Q: The target is glutaredoxin 3: MAASYARLTAAALVLIALAPTFLQSSVSASSVGKFVDETINSHKIVIFSKTYCPYCKRAKGFFKQLNQVPHVVELDERDDGAKIQDVLINIVGRRTVPQVFVNAQHLGGSDDVAASYESGHLHRLLGIKSEGHDDL

The starting nanobody, numbered sequentially like the target, is: QVQLQESGGGLVQAGGSLRLSCAGSGRISSDYILAWFRQAPGKEREFVSSITWKGEETVYRDSVKGRFTIARDNAANAVYLQMNSLKPEDTAVYYCAAFYDDRDVDYWGQGTQVTVSS

The predicted pose of the binder on its target:
């Protein structure tokens, strides 16, 4: 009966799919890289920030105006903050703050958030209606 | 190299006011954020307030909002901290700082002592 072969084939496929997940967990022994990647992918809005940075306050302000609550990582309050900035330069080519991600996509810094807000692009990324304008 | 020098510290009674000044020497670019930090004995240095080049954005530590006001004079290469309604917990050495938004603080002043007596 070929049923035992079908079960073995299905079990092998399941094991193959689970094995890459386990190996990726061990690759994240670079705890800073894993933290950054997991953070970006686990939240709708992520801002890498410093508490004392006025440009970070500006970026947060646009989300506040849209009644959105971003997930904020305050790098100056972490021992690994500089290492996180090193990871950001590898991911997006910049280590400046703020760095903003929406739906796991890099939006940019304070000026990029401002431009996206003014154009209505940020509203579309967030799935909310543009104030005063409904067209592109 | 930028050098920062604070002044205006001293002894004041609770409820009183002080104005700290920080004079910069050297070239401070328009990209620099200017800030005040403070350090009480036995504690870590903590952020107090910061201001952008054009003065359009300011940040305050929650415990000083409404009591402290930061201002900068770019022609004088200076930043000021007006401290009103001072409390004993404001007692610290106050440091002027300058930095870009992509780095840790680049330049520190030497500090000025503020002591608030109860």
């Amino acid at each position: 009966m070929a049923a035992s072969y079908a079960r073995l084939t299905a079990a092998a496929l399941v094991l193959i799919a689970l094995a890459p997940t386990f190996l990726q967990s061990s690759v994240s022994a670079s705890s800073v890289g894993k933290f950054v990647d997991e953070t970006i992918n686990s939240h709708k809005i992520v801002i890498f920030s410093k508490t004392y940075c006025p440009y970070c306050k500006r970026a947060k302000g646009f989300f506040k105006q849209l009644n959105q609550v971003p997930h904020v990582v305050e790098l100056d309050e972490r021992d690994d903050g500089a290492k996180i900035q090193d990871v950001l330069i590898n991911i997006v080519g910049r280590r400046t703050v703020p760095q903003v991600f929406v739906n796991a996509q890099h939006l940019g810094g304070s000026d990029d958030v401002a431009a996206s807000y003014e154009s209505g692009h940020l509203h579309r990324l967030l799935g909310i209606k543009s104030e005063g304008h409904d067209d592109l | 190299q930028v050098q920062l020098q604070e002044s205006g510290g001293g002894l004041v009674q609770a409820g009183g006011s002080l104005r700290l000044s920080c004079a910069g020497s050297g070239r401070i670019s328009s990209d620099y954020i200017l800030a005040w930090f403070r350090q009480a004995p036995g504690k870590e240095r903590e952020f107090v307030s910061s201001i952008t080049w054009k003065g359009e954005e300011t940040v305050y530590r929650d415990s000083v909002k409404g009591r402290f006001t930061i201002a900068r004079d770019n022609a004088a290469n200076a930043v000021y901290l007006q401290m009103n309604s001072l409390k004993p917990e404001d007692t610290a050495v106050y440091y002027c700082a300058a930095f870009y938004d992509d780095r840790d603080v680049d330049y520190w002043g030497q500090g000025t002592q503020v002591t608030v007596s109860s």

A: All structures and binding effects here are computed predictions, not measurements.

Q: The first variant changes the binder's glycine 55 to aspartate, phenylalanine 99 to tryptophan and aspartate 101 to threonine. Gly55 has no steady contact, Phe99 rests on target Tyr52, and Asp101 meets target Tyr55 and forms a backbone hydrogen bond with Val97. What happens?

A: Computed binding holds level, so the starting design stays. Trp99 keeps the Tyr52 contact and Asp55 grazes target Tyr55. Thr101 still meets Tyr55 but loses the Val97 bond.

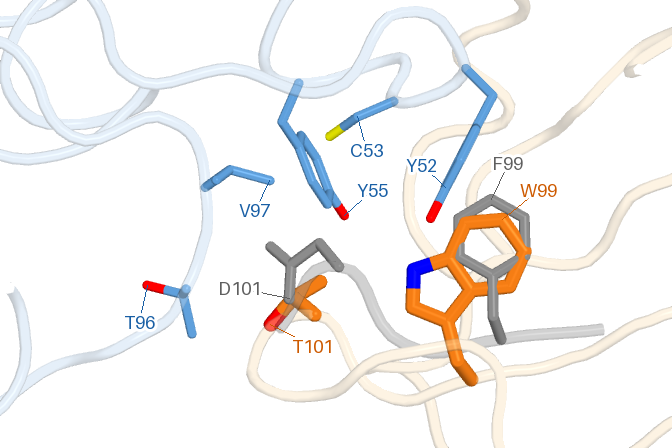
Aspartate 101 to threonine and phenylalanine 99 to tryptophan near target Tyr52, Tyr55 and Val97, with old side chains gray, new ones orange and target residues blue. The close-ups each come from a single predicted structure, whose polar contacts are dashed; the text counts only contacts that most of the models share.

Q: What about serine 50 to lysine, glutamate 57 to aspartate, phenylalanine 99 to proline and aspartate 104 to glutamate? On the target, Ser50 hydrogen-bonds to Tyr52's backbone and touches Pro54, Glu57 meets Pro54 and Arg58, Phe99 meets Tyr52, and Asp104 salt-bridges Lys50.

A: Computed binding goes down sharply, and no reliable binding arrangement emerges. A long lysine may not fit serine's space, though any swap could contribute.

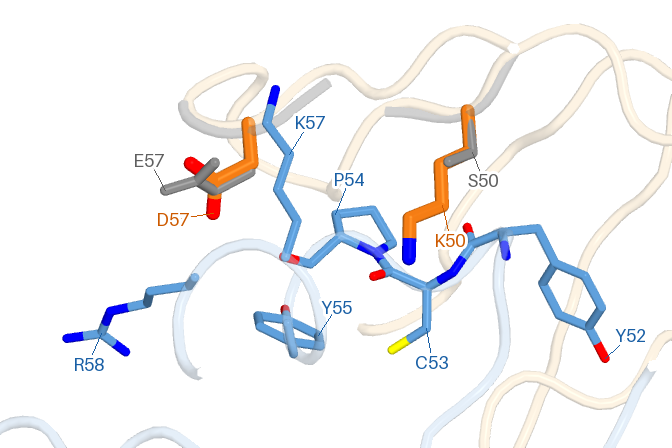
Serine 50 to lysine and glutamate 57 to aspartate, overlaid on the earlier pose beside target Tyr52, Pro54 and Arg58.

Q: And isoleucine 33 to lysine alone? Ile33 lies against target Pro54 and Tyr55.

A: It is far inferior by the score, and the binder's placement becomes uncertain. Burying a charge against those rings is probably costly.

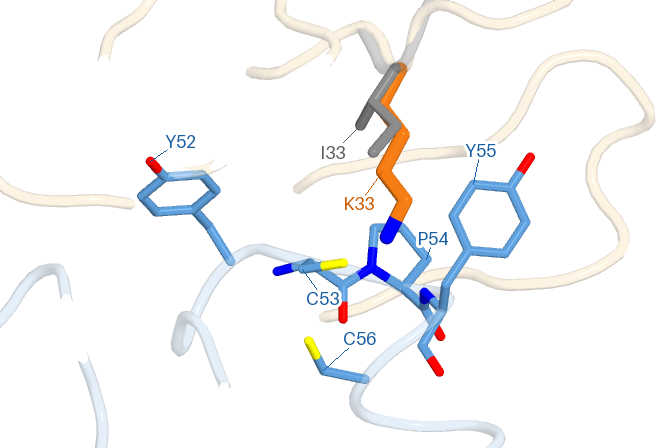
Isoleucine 33 to lysine, overlaid on the earlier pose beside target Pro54 and Tyr55.

Q: How about serine 50 to alanine, isoleucine 51 to tyrosine, aspartate 102 to glutamate and aspartate 104 to glycine? The originals respectively bond to target Tyr52, brush Pro54, touch Thr96 and pair with Lys50.

A: The set is computed to be strongly unfavorable, with no dependable pose. Removing both a hydrogen-bonding hydroxyl and a paired charge may explain it.

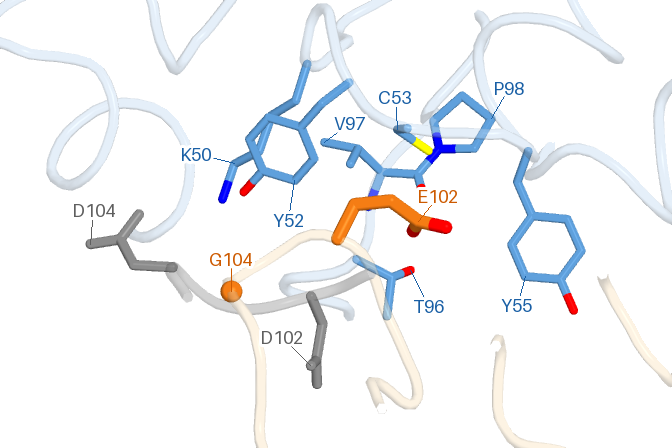
Aspartate 102 to glutamate and aspartate 104 to glycine near target Lys50 and Thr96.

Q: Consider threonine 52 to valine, glutamate 57 to proline, phenylalanine 99 to aspartate and aspartate 101 to glutamate. On the target, Thr52 contacts Pro54 and Tyr55, Glu57 contacts Pro54 and Arg58, Phe99 meets Tyr52, and Asp101 meets Tyr55 and Val97.

A: The score is about unchanged, and nothing carries forward. Val52 keeps threonine's contacts, Pro57 keeps only Pro54, and Asp99 hydrogen-bonds to target Tyr52, while Glu101 merely skims Thr96. Gains may offset losses.

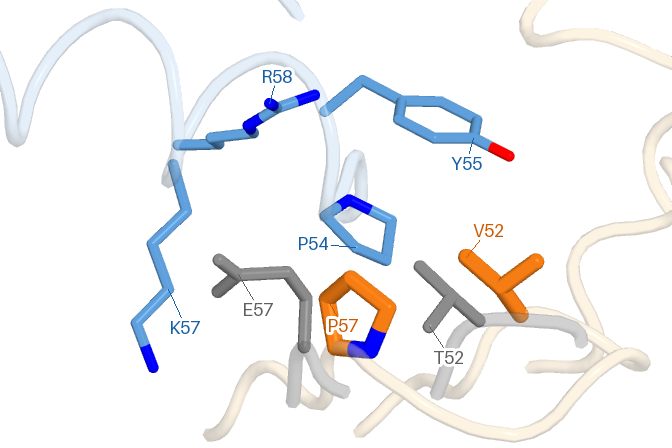
Glutamate 57 to proline and threonine 52 to valine near target Pro54, Tyr55 and Arg58.

Q: What of serine 50 to tyrosine, phenylalanine 99 to tryptophan, arginine 103 to isoleucine and aspartate 104 to isoleucine? Ser50 and Phe99 engage target Tyr52; Arg103 grazes target Lys50, which pairs with Asp104.

A: Computed binding goes far down, leaving no trustworthy pose. Trp99 is tolerated in the first variant, so crowding at binder position 50 or the lost salt bridge seems likelier.

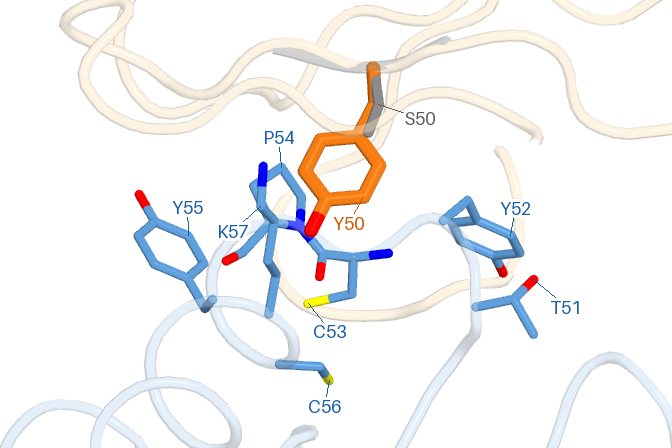
Serine 50 to tyrosine, overlaid on the earlier pose beside target Tyr52 and Pro54.

Q: And isoleucine 33 to phenylalanine, threonine 52 to phenylalanine and valine 59 to tyrosine? All three originals touch target Pro54, the first two also reaching Tyr55 and the valine Lys57.

A: This variant is much inferior by the score and cannot be placed reliably. The added rings may overcrowd the space around Pro54.

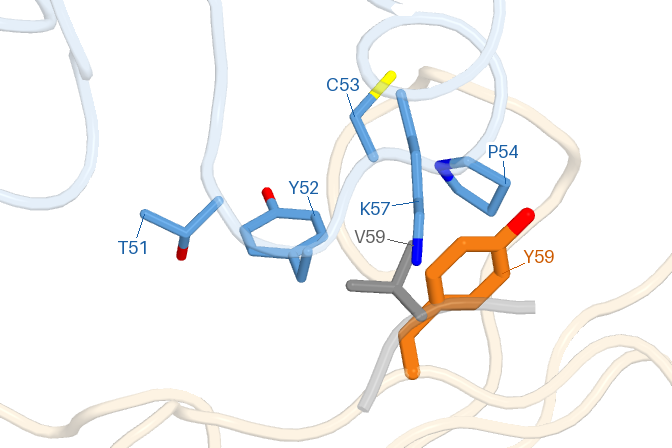
Valine 59 to tyrosine near target Pro54 and Lys57.

Q: How do serine 50 to leucine, phenylalanine 99 to leucine and arginine 103 to glutamate fare? Ser50 and Phe99 contact target Tyr52, and Arg103 brushes Lys50.

A: They are computed to be very unfavorable, and the pose is unresolved. Leucine's side chain cannot supply serine's hydrogen bond, which is one possible cause.

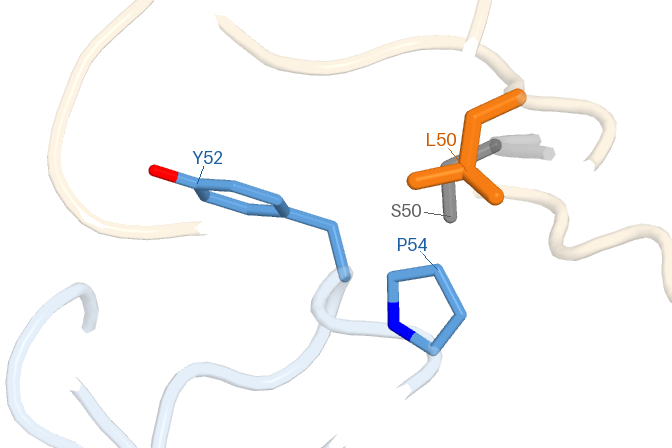
Serine 50 to leucine near target Tyr52 and Pro54.

Q: What does isoleucine 33 to asparagine do, where Ile33 meets target Pro54 and Tyr55?

A: Computed binding goes down, without a convincing pose. The drop is smaller than with lysine, but both suggest that this spot prefers a nonpolar side chain.

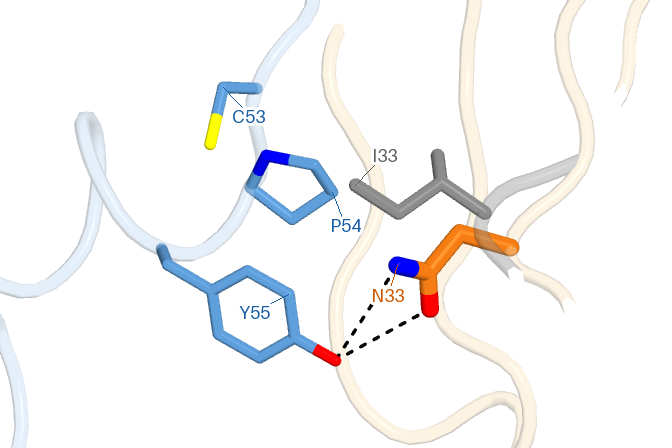
Isoleucine 33 to asparagine near target Cys53, Pro54 and Tyr55.

Q: Take serine 50 to threonine, threonine 52 to tyrosine, phenylalanine 99 to methionine and aspartate 101 to leucine. On the target, Ser50 and Phe99 engage Tyr52, Thr52 meets Pro54 and Tyr55, and Asp101 meets Tyr55 and Val97.

A: The combination is inferior by the score. Its placement is too uncertain for contacts to explain why.

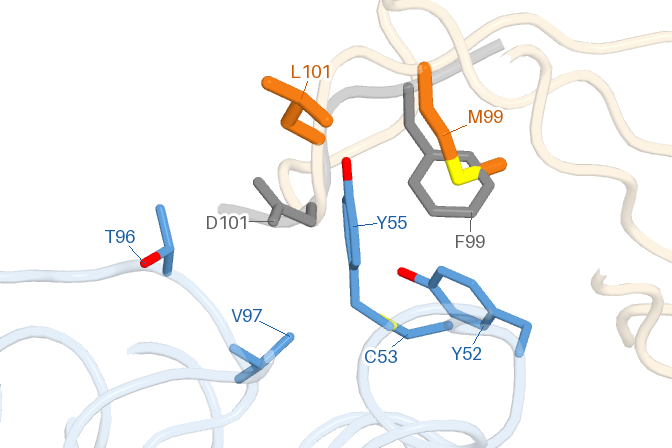
Aspartate 101 to leucine and phenylalanine 99 to methionine near target Tyr52, Tyr55 and Val97.

Q: What about serine 50 to asparagine alone? Ser50 bonds to the backbone of target Tyr52 and sits against Pro54.

A: Computed binding goes down steeply, and no credible pose remains. Since even this polar replacement is costly, serine's small size and hydroxyl position probably both matter.

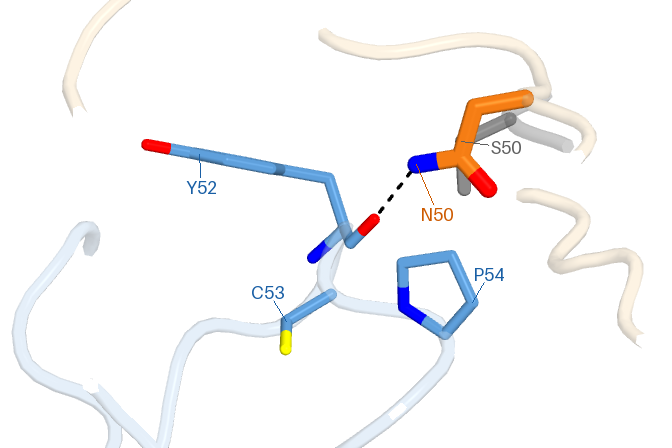
Serine 50 to asparagine near target Tyr52, Cys53 and Pro54.

Q: And aspartate 104 to tyrosine, where Asp104 salt-bridges target Lys50?

A: It is computed to be roughly neutral and is not kept. Tyr104 only brushes target Arg95. Binder Arg103 gains a salt bridge to target Asp86, perhaps compensating, though it also nears the like-charged Arg95.

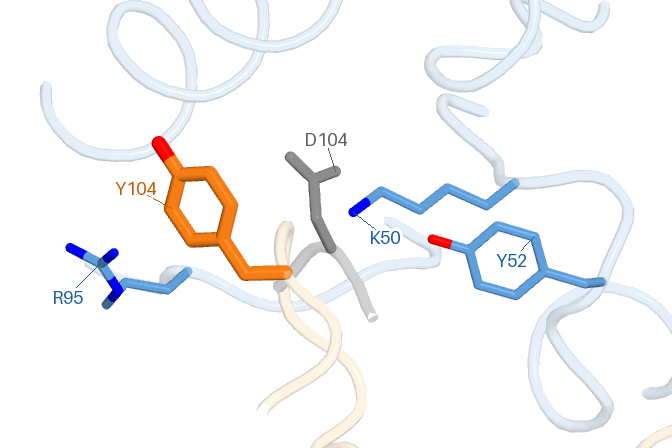
Aspartate 104 to tyrosine near target Lys50 and Arg95.

Q: What follows from arginine 103 to glycine? Arg103 makes only glancing contact with target Lys50.

A: Computed binding goes up sharply, making this the best design so far. The Gly103 backbone hydrogen-bonds to target Tyr52, binder Asp102 gains a backbone bond to target Gln85, and binder Asp104 gains a salt bridge to target Arg95. Glycine's flexibility probably lets the loop settle, and shedding a positive charge near Lys50 and Arg95 may help.

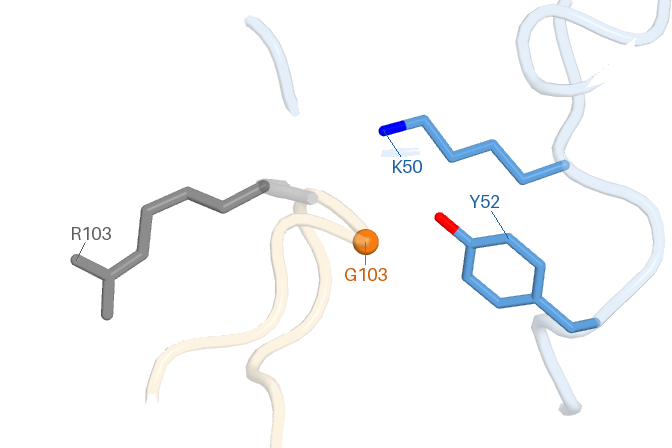
Arginine 103 to glycine near target Lys50 and Tyr52.

Q: With Gly103 in place, how about serine 50 to asparagine, threonine 52 to valine, phenylalanine 99 to isoleucine and aspartate 102 to glutamine? The first three originals cover target Tyr52, Pro54 and Tyr55; Asp102 has backbone bonds to target Lys50 and Gln85 and touches Arg95.

A: The result is far inferior by the score, with no settled pose. Asn50, already damaging alone, could account for it.

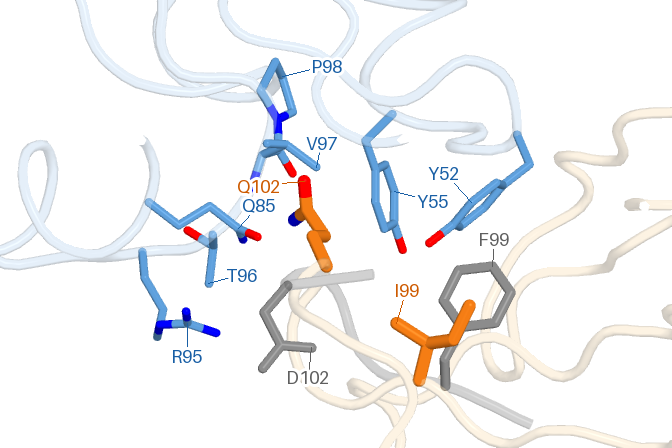
Aspartate 102 to glutamine and phenylalanine 99 to isoleucine near target Tyr52, Gln85 and Arg95.

Q: And threonine 58 to leucine, aspartate 101 to serine and glycine 103 to aspartate? The originals make backbone hydrogen bonds to target Lys57, Val97 and Tyr52, respectively.

A: This is computed to be highly unfavorable. Leu58 keeps its bond, but the other two disappear. Asp103 pairs with target Arg95, while binder Asp104 loses that partner and Asp102 loses target Gln85. One new salt bridge apparently cannot replace the loop's network.

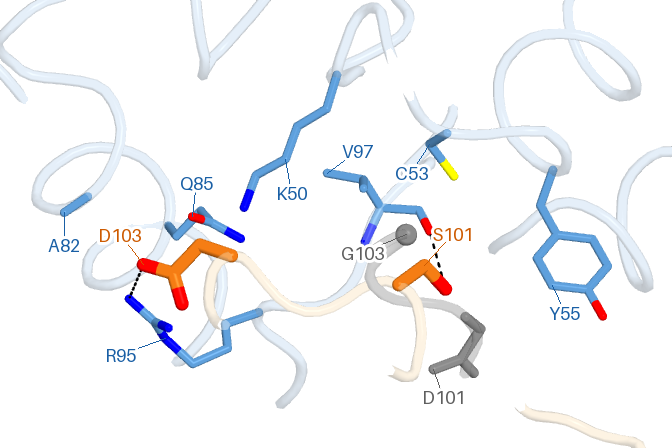
Aspartate 101 to serine and glycine 103 to aspartate near target Gln85, Arg95 and Val97.

Q: What of glycine 55 to aspartate, glutamate 57 to leucine and tyrosine 100 to arginine? Glu57 now just skims target Pro54 and Arg58, and the others lack steady contacts.

A: The variant is superior by the score and becomes the best design so far. Leu57 rests against target Tyr55, which Asp55 grazes and binder Asp101 no longer leans on; Arg100 has no steady partner. Leucine's nonpolar contact may help, but its effect is not isolated.

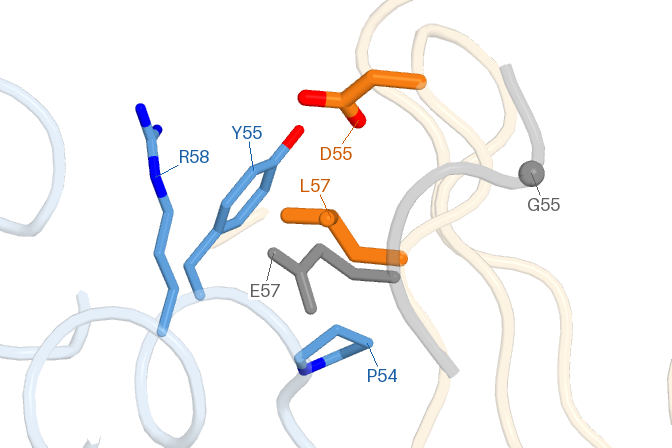
Glutamate 57 to leucine and glycine 55 to aspartate near target Pro54, Tyr55 and Arg58.

Q: From there, consider serine 29 to proline, isoleucine 33 to methionine, phenylalanine 99 to isoleucine and aspartate 106 to alanine. Ile33 meets target Pro54 and Tyr55, Phe99 meets Tyr52, and the others make no lasting contact.

A: Computed binding goes up, and all four swaps carry forward. Met33 lies against target Cys53 and Pro54, and Ile99 against Tyr52. Binder Asp55 gains a hydrogen bond to target Tyr55 and Asp102 a salt bridge to Arg95, though binder Phe37 loses contact with Tyr52. Reshaped nonpolar packing may let those polar pairs close.

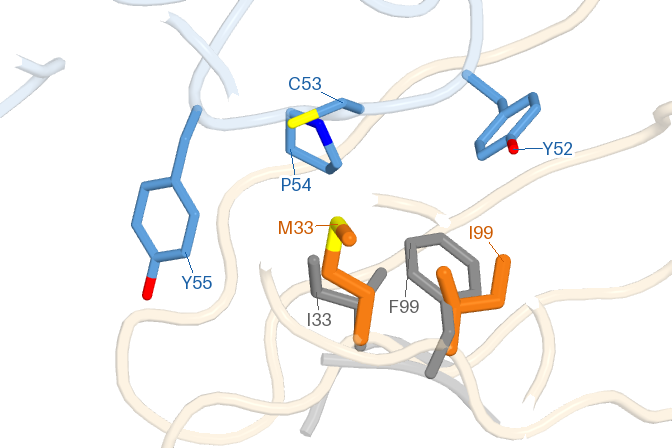
Isoleucine 33 to methionine and phenylalanine 99 to isoleucine near target Tyr52, Cys53 and Pro54.

Q: How about threonine 52 to asparagine, leucine 57 to tyrosine, threonine 58 to serine and aspartate 102 to glycine? On the target, Thr52 contacts Pro54 and Tyr55, Leu57 contacts Tyr55 and Arg58, Thr58 bonds to Lys57, and Asp102 engages Lys50, Gln85 and Arg95.

A: Computed binding goes down heavily, and the pose becomes unreliable. Losing Asp102's charge and disturbing the packing around Tyr55 are both plausible causes.

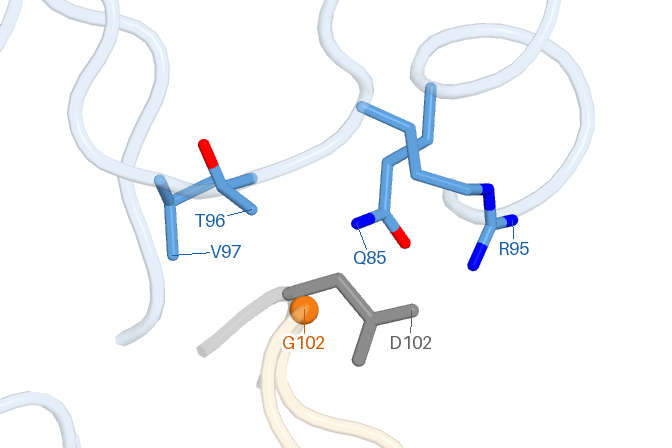
Aspartate 102 to glycine near target Gln85 and Arg95.

Q: Which design is best overall?

A: The one carrying Pro29, Met33, Asp55, Leu57, Ile99, Arg100, Gly103 and Ala106. It is far superior to the start by the score, with a confidently predicted interface: QVQLQESGGGLVQAGGSLRLSCAGSGRIPSDYMLAWFRQAPGKEREFVSSITWKDELTVYRDSVKGRFTIARDNAANAVYLQMNSLKPEDTAVYYCAAIRDDGDVAYWGQGTQVTVSS

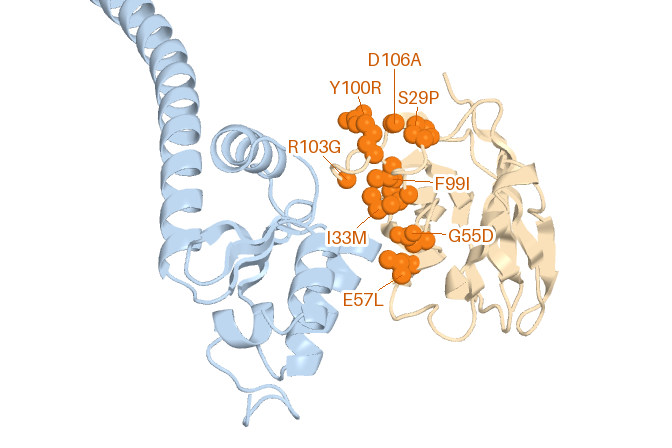
The whole final complex, with the target pale blue, the binder pale orange and side chains that differ from the start as orange spheres.

Q: What does this target want from a binder?

A: The predictions favor a close, largely nonpolar fit around target Tyr52, Pro54 and Tyr55, supplied by binder Met33, Phe47, Thr52, Leu57, Val59 and Ile99, with position 99 accepting varied side chains. Small Ser50 bonds to the target backbone, while binder Asp55 and the Thr58 backbone add further hydrogen bonds.

They also favor a flexible, acidic binder loop: Gly103 bonding to target Tyr52, the Asp101 backbone meeting target Val97, and Asp102 and Asp104 facing the target's positive Lys50 and Arg95. They argue against replacing binder Ser50 or putting lysine or asparagine at 33. More tentatively, because those swaps come in groups, they also disfavor crowding target Pro54 with aromatic rings and giving up binder Asp102 or Gly103.